# Shaping a minibinder against Endonuclease V

Our target was Endonuclease V: MNIFHFDTNPAKSAQYHCDKHVVKMCVEYCQILSTVSRLNGCDQEILYKATHKNHPCVVWAMQSRQNYEFLLDLVIELFGEYTYRYGKVHASSRVIPALIDNISKIPLGANKLTPFVAVMPGRILHTNVINEYRSLYKNEKAHMAKWTGRGIPFFMK

Our starting design was a minibinder of 91 residues: DDDDDDEEEEEEEEEDELEELEDYYRRSLKVFTRLLFAQFKGAVERIKANGGNEKKRKKEFLKYIEEILDFYIYLLSKLKRELQEKLEEKQ

Structure prediction before any mutation:
Amino acid sequence: MNIFHFDTNPAKSAQYHCDKHVVKMCVEYCQILSTVSRLNGCDQEILYKATHKNHPCVVWAMQSRQNYEFLLDLVIELFGEYTYRYGKVHASSRVIPALIDNISKIPLGANKLTPFVAVMPGRILHTNVINEYRSLYKNEKAHMAKWTGRGIPFFMK
Amino acid sequence: DDDDDDEEEEEEEEEDELEELEDYYRRSLKVFTRLLFAQFKGAVERIKANGGNEKKRKKEFLKYIEEILDFYIYLLSKLKRELQEKLEEKQ
Repeated sequence: MNIFHFDTNPAKSAQYHCDKHVVKMCVEYCQILSTVSRLNGCDQEILYKATHKNHPCVVWAMQSRQNYEFLLDLVIELFGEYTYRYGKVHASSRVIPALIDNISKIPLGANKLTPFVAVMPGRILHTNVINEYRSLYKNEKAHMAKWTGRGIPFFMK
Repeated sequence: DDDDDDEEEEEEEEEDELEELEDYYRRSLKVFTRLLFAQFKGAVERIKANGGNEKKRKKEFLKYIEEILDFYIYLLSKLKRELQEKLEEKQ
């Protein structure tokens, strides 16, 4: 489980997701947001079941309403990217209205966008997160990653 | 006077409810529009990127639009149903 922070701009970050991660992370980001919603007393049937409550990505999304909203913005852009690369509406899009209705139920918490989290094998990082995920792609995913209809991200070179 | 106080209190309560309803629909419509636009933008960019037979690309584009519109109708139908439920509660 990861939140792939490739850029501070959610639209750019979504475009840097490789084809496989565009598919996978539409589901996983909605699962994280559904878990945060349910931990805060939301119970719409359309929400994914709460899972991985102690995972660093869920902990990060729980830290503030602004973190929840940031991840929500990212997945909305990723749904657009999914349609671009696959020519379909991703089924997880059906969860978005409930996730938005729930914004007012998410505590303000730290009342700011808190530092991103990077989850790497054997370690958890709260600094240089964008560069860590860009490096992960460059060093570990180069042979598998494709960006159908996009140029290769600049940080892969 | 007691009558004036009761009327003023009732008006303030109704205005608070109206502000809450306005905020709910403003947020809902704003978000539905963002989601629709993101998916439509994806469909348009895909057609511009695809090569090949123009007749086939047009047919596939119209299929993408149909799917997006079906989803948007689903969203609007849910919002309308919630509105109708609120109107029935006020009765």

The site lay along a mostly helical stretch of the target. It offered hydrophobic side chains, including I76, F79, I96, P97 and I100, and the acidic D73, E77 and D101. Just beyond target Y84, a loop carried G87, K88 and V89, and a separate loop supplied R150.

Every complex you will hear about was modeled, and every binding outcome was a prediction, with nothing measured. In each round, a script made one or more substitutions in the running best.

## The binder's two helices

Round 1 made A38->W, E45->F and A49->T in the binder's first helix and Y74->Q in its second. Predicted affinity fell. Neither the starting design nor this variant could be placed reliably on the target, so there were no contacts to explain the drop.

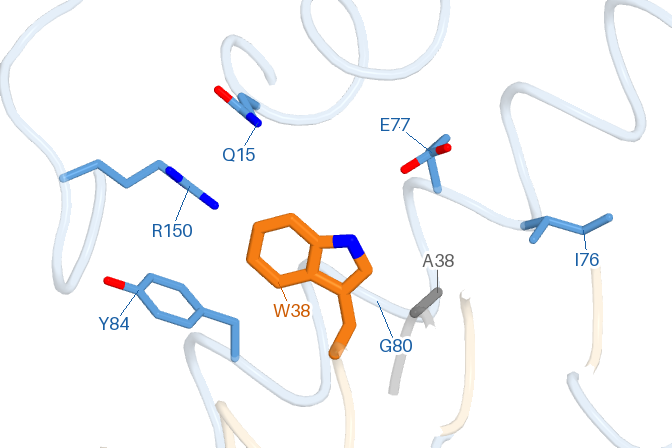
The binder's A38->W, with the old side chain gray, the new one orange, and target residues including I76, E77 and Y84 blue. In every panel, a dashed line is a polar contact in that particular model; some don't hold up in repeat predictions, and the text doesn't count them.

Round 2 went back to the start with G42->E and E45->K, and the pair was expected to reduce affinity. The first helix gained an acid where it had no side chain, and a charge was reversed about a turn away. The binding geometry stayed uncertain, and so did the cause.

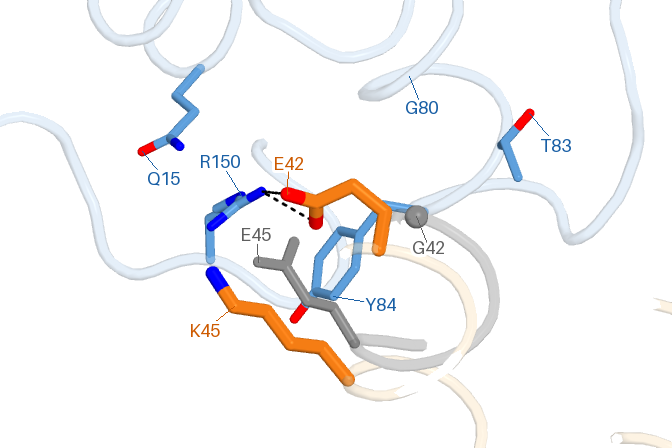
The binder's G42->E and E45->K, with target G80, T83, Y84 and R150.

In round 3, R27->F, L35->Q, A43->I and E45->A were together predicted to weaken binding. Three of these made the first helix more hydrophobic, while the glutamine made position 35 polar. Without a dependable placement, none could be singled out, and the starting design remained the running best.

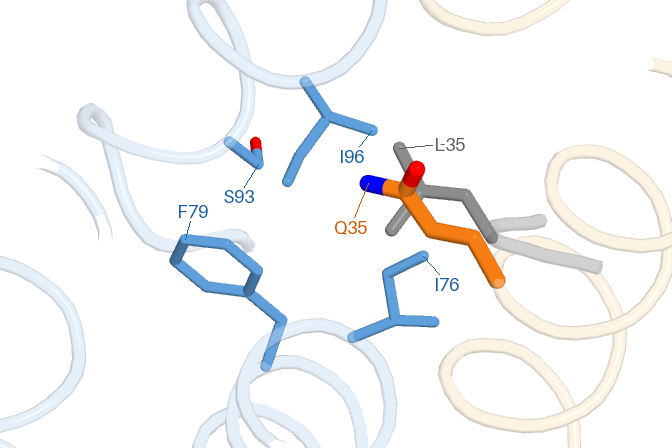
The binder's L35->Q, with target I76, F79, S93 and I96.

Round 4 put a methionine in each helix, Q39->M and E67->M, and predicted affinity rose. The binder now took up a well-defined position. Its M39 rested against target F79 and V89, and its M67 lay along the target loop at G87, K88 and V89.

Methionine is flexible and nonpolar, so it plausibly suited this patch better than glutamine or glutamate, whose polar ends are costly to bury. Because the substitutions arrived together, neither could take the credit alone. Both were carried forward in the new running best.

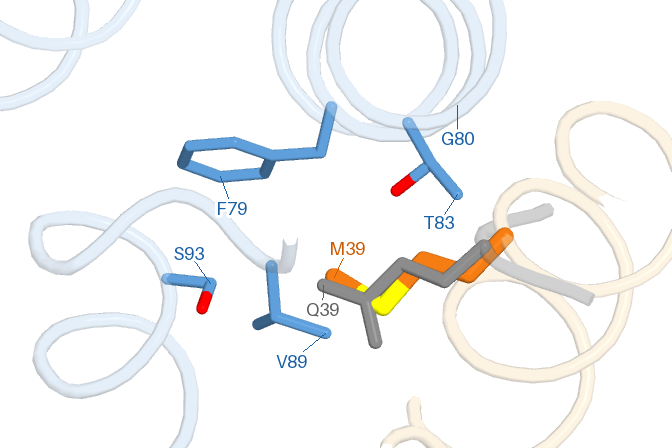
The binder's Q39->M, with target F79, T83 and V89.

## The first helix and the target surface facing it

Round 5 tried D3->E and A38->R, which lowered predicted affinity. Binder D3 had made no lasting contact, while A38 had just grazed target I76 and G80. After the change, the complex was no longer well defined. A long arginine may have been hard to accommodate in this design, though the round did not separate the two substitutions.

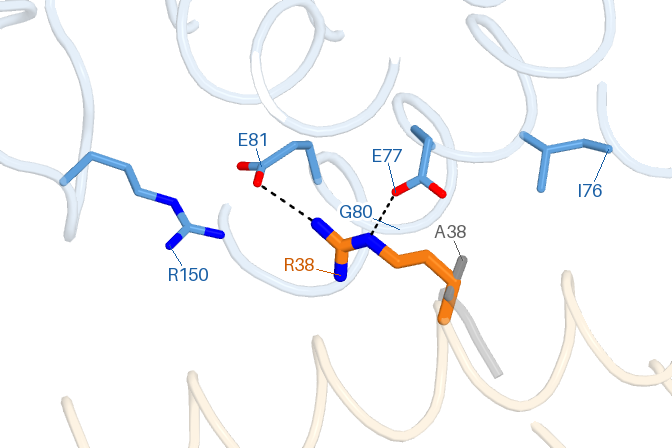
The binder's A38->R, with target I76, E77, G80 and E81.

In round 6, K41->R and A49->E were expected to reduce affinity. Binder K41 had had no regular partner, and the arginine formed a salt bridge with target E77. The glutamate at 49 kept alanine's contact with target Y84 and also reached G149. Those gains did not explain the result, and they offered a useful lesson: a new salt bridge need not mean a better design.

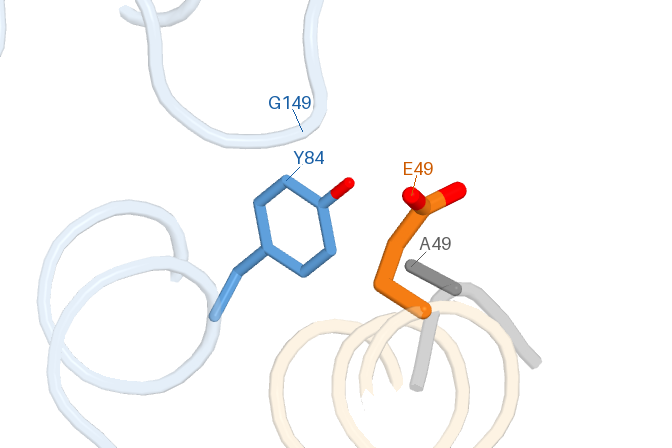
The binder's A49->E, with target Y84 and G149.

Round 7 paired E9->G with R34->K, and predicted affinity fell. Binder position 9 had no stable contact either way, and lysine at 34 preserved arginine's salt bridge with target D73. The contacts therefore gave no clear reason. Glycine tends to destabilize helices, which was one possible cost.

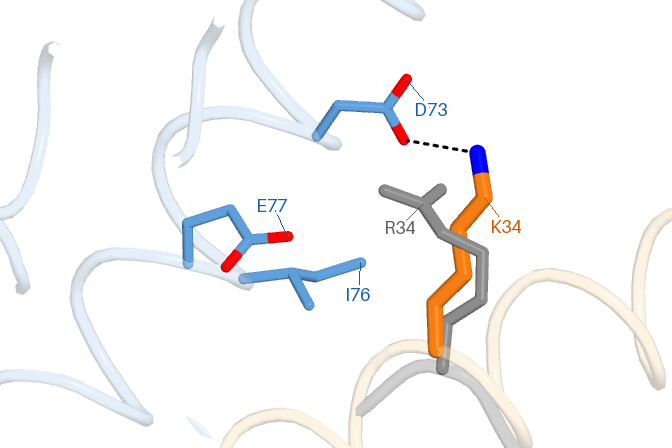
The binder's R34->K, with target D73, I76 and E77.

Round 8 made a single substitution, E45->Q, and it was predicted to weaken binding. The glutamate had leaned on target Y84 and formed a salt bridge with target R150. Glutamine, nearly the same shape but neutral, kept the tyrosine contact and met R150 through a hydrogen bond. In this design, then, the charge pairing seemed to be worth something.

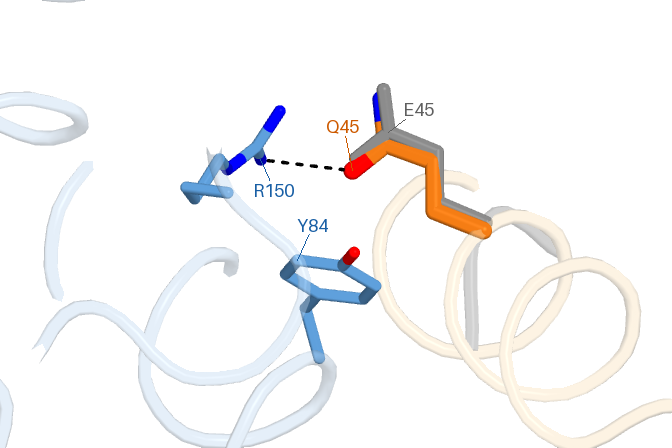
The binder's E45->Q, with target Y84 and R150.

Round 9 tested A38->R by itself, and predicted affinity dropped. Alanine's light touch on target I76 and G80 gave way to a complex with no trustworthy arrangement. So the arginine was enough to unsettle this particular running best, without the change at binder position 3 that had accompanied it in round 5.

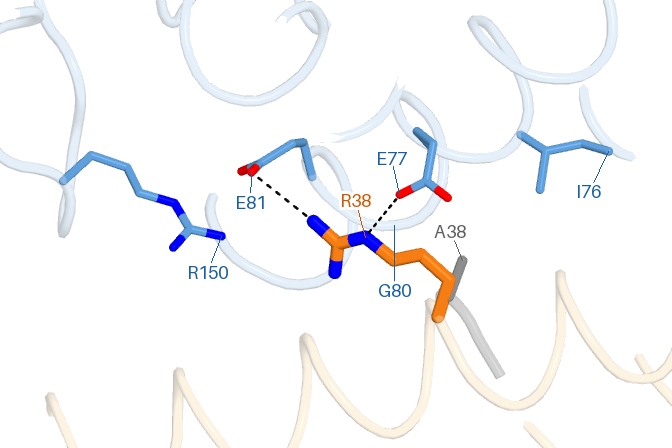
The binder's A38->R, with target I76, E77, G80 and R150.

Round 10 combined A38->K with K56->E, and predicted affinity fell sharply. Once again the binder could not be placed with confidence. Lysine, like arginine, put a long, charged side chain where alanine had sat close to target I76 and G80. Binder K56 had had no consistent target contact, but reversing its charge might also have contributed.

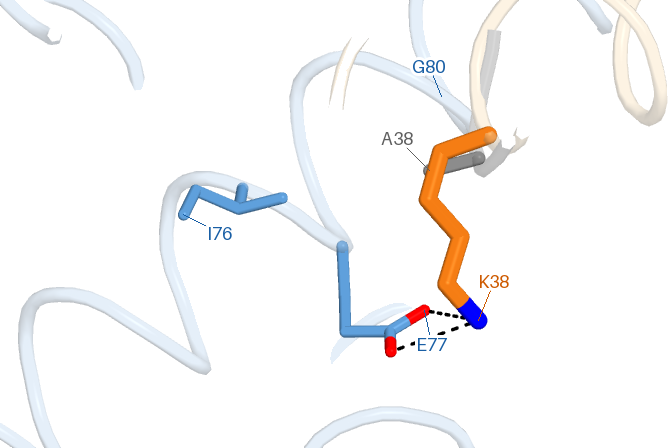
The binder's A38->K, with target I76, E77 and G80.

Round 11 isolated A49->E, which was expected to reduce affinity. Binder position 49 still touched target Y84, and elsewhere binder V31 gained a contact with target I76, so the contacts did not account for the loss. Perhaps a carboxylate beside the tyrosine gave up water without finding a charged partner, an idea that also fitted round 6.

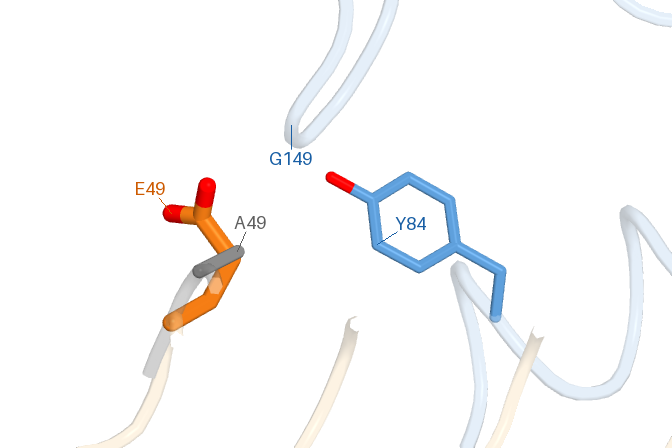
The binder's A49->E, shown beside target Y84 and G149.

In round 12, L35->I was predicted to weaken binding. Leucine had reached target I76, F79 and I96, whereas isoleucine kept I76 and I96 but lost F79. The two side chains have the same atoms, but isoleucine branches closer to the backbone. This hydrophobic patch apparently depended on shape and reach, and the design from round 4 remained the running best.

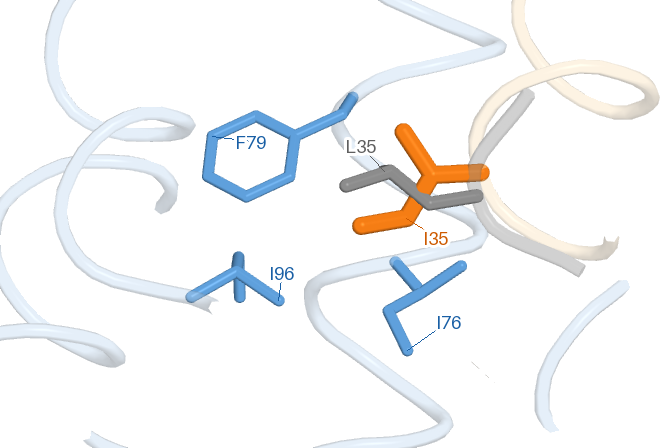
The binder's L35->I, with target I76, F79 and I96.

## The target's G87 loop and acidic side chains

Round 13 brought R34->K, A38->R, Y64->I and F71->L, a combination expected to enhance affinity. On the first helix, binder K34 kept the salt bridge with target D73, added one with E77 and lay against I76. Binder R38 also pressed against target E77 and paired with its charge, where alanine had only brushed I76 and G80.

On the second helix, two aromatic residues became smaller aliphatic ones. Binder I64 retained the contact with target G87, and L71 held on to target V89 and S93 while losing R94. Elsewhere, binder Y74 gained target P97, binder A49 left target Y84, and binder M67 left target G87.

Remember that A38->R alone had lowered predicted affinity, and that R34->K had been part of an unfavorable pair. One reading was that the smaller residues on the second helix let the binder settle differently, giving R38 a workable approach to the acidic patch. No variant isolated that effect, and all four substitutions went into the running best.

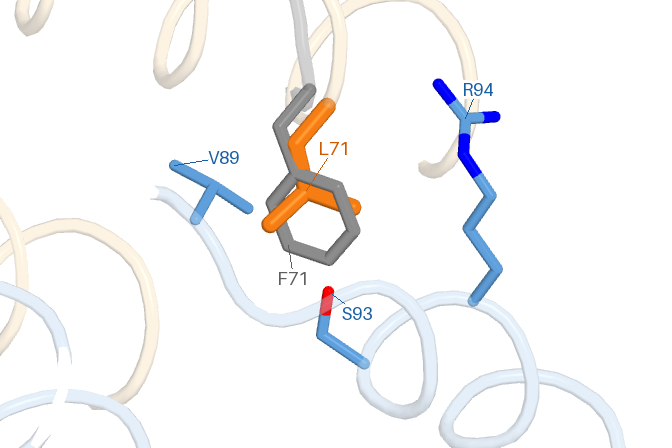
The binder's F71->L, with target V89, S93 and R94.

Round 14 made I64->K, and the fall in predicted affinity was large. Isoleucine had sat against target G87, and with lysine there the binder had no reliable position. Glycine has no side chain, so a neighbor can lie directly on its backbone. Tyrosine and isoleucine had both done so, and a charged lysine was probably a poor match for such close contact.

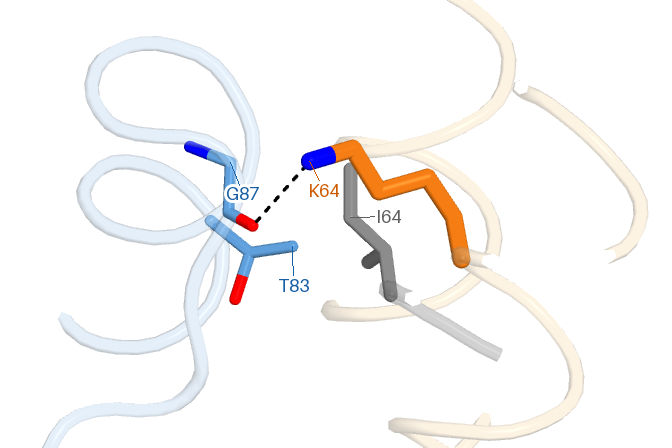
The binder's I64->K, with target T83 and G87.

Round 15 made E82->K, which was predicted to strengthen binding. The binder's glutamate had been close to target D101, one negative charge beside another. Lysine formed a salt bridge with that same aspartate. The likely explanation was that repulsion had become attraction, and this time a single substitution could take the credit. K82 joined the running best.

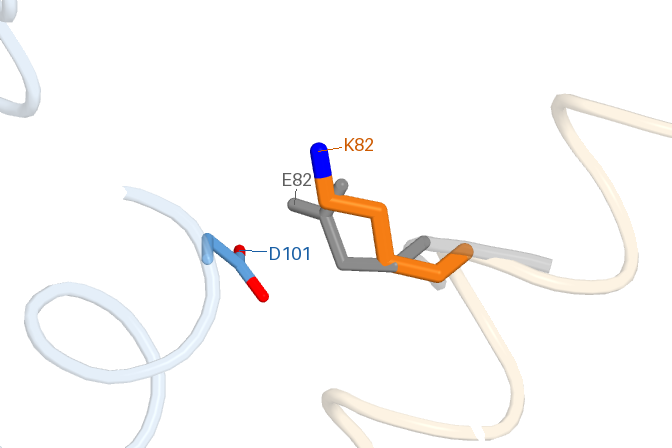
The binder's E82->K, with target D101.

## Along the first helix, from target I100 to R150

Round 16 paired L29->I with E45->Q, and predicted affinity was essentially unchanged. Neither residue at binder position 29 kept in touch with the target. Glutamine at 45 stayed against target Y84 but lost the salt bridge with R150. That charge pairing seemed to matter less here than in round 8, although L29->I might have offset its loss. The running best stayed as it was.

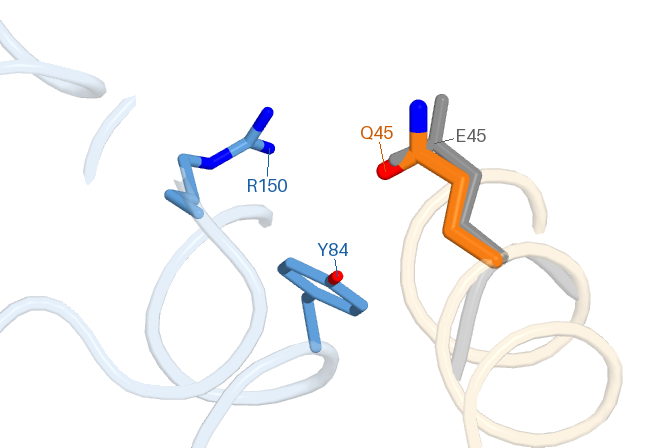
The binder's E45->Q, shown beside target Y84 and R150.

Round 17 combined V31->I with E45->Q, leaving predicted binding about the same. Isoleucine at binder position 31 touched target I100, as valine had, so its extra carbon found no new partner. Binder Q45 again kept target Y84 and gave up R150, which further suggested that the charge was dispensable in this design. Neither substitution was kept.

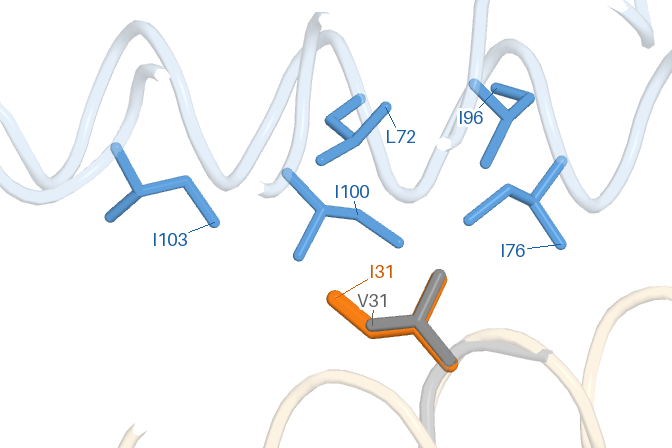
The binder's V31->I, with target I76, I96, I100 and I103.

## The whole interface

The best design overall came from round 15: DDDDDDEEEEEEEEEDELEELEDYYRRSLKVFTKLLFRMFKGAVERIKANGGNEKKRKKEFLKIIEMILDLYIYLLSKLKRKLQEKLEEKQ

It carried R34->K, A38->R, Q39->M, Y64->I, E67->M, F71->L and E82->K. Its predicted binding was far stronger than that of the starting design, and its interface was modeled with confidence.

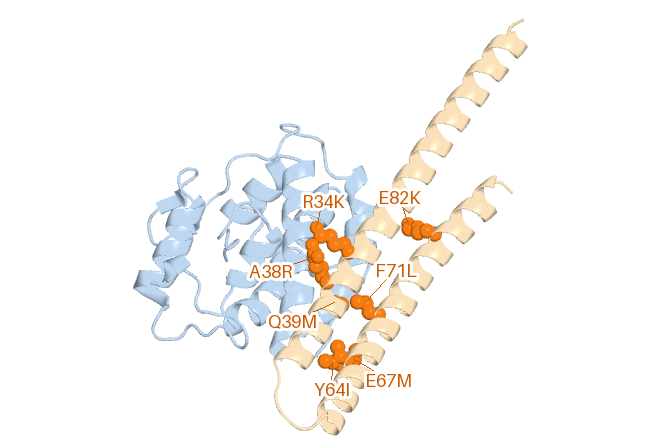
The whole final complex, with the target pale blue, the binder pale orange, and side chains that differ from the start as orange spheres.

So what did this target want from a binder? At the center, the predictions favored nonpolar side chains of suitable shape. Binder L35 reached target I76, F79 and I96, while M39 met target F79 and V89. Binder I64, M67 and L71 covered the target from G87 to S93. Further along, binder V31, F32, Y74, L75 and K78 gathered around target P97 and I100, though their individual contributions were never isolated.

Around that center, the predictions favored positive charge facing the target's acids. The clearest case was binder K82 opposite target D101. Binder K34 and R38 suited the target's D73 and E77 patch, but were favored only in the combination that included I64 and L71. Glutamate was the safer choice at binder position 45, beside target Y84 and R150, although glutamine was tolerated later. Binder Y24 hydrogen-bonded to target D101, and binder R46 to the backbone of target Y84 and R85, but neither was varied.

The predictions argued against lysine at binder position 64, isoleucine at 35, glutamate at 49 or 82, and a long, basic residue at 38 without the accompanying changes. They favored a close hydrophobic fit, with complementary charges where that fit left room for them.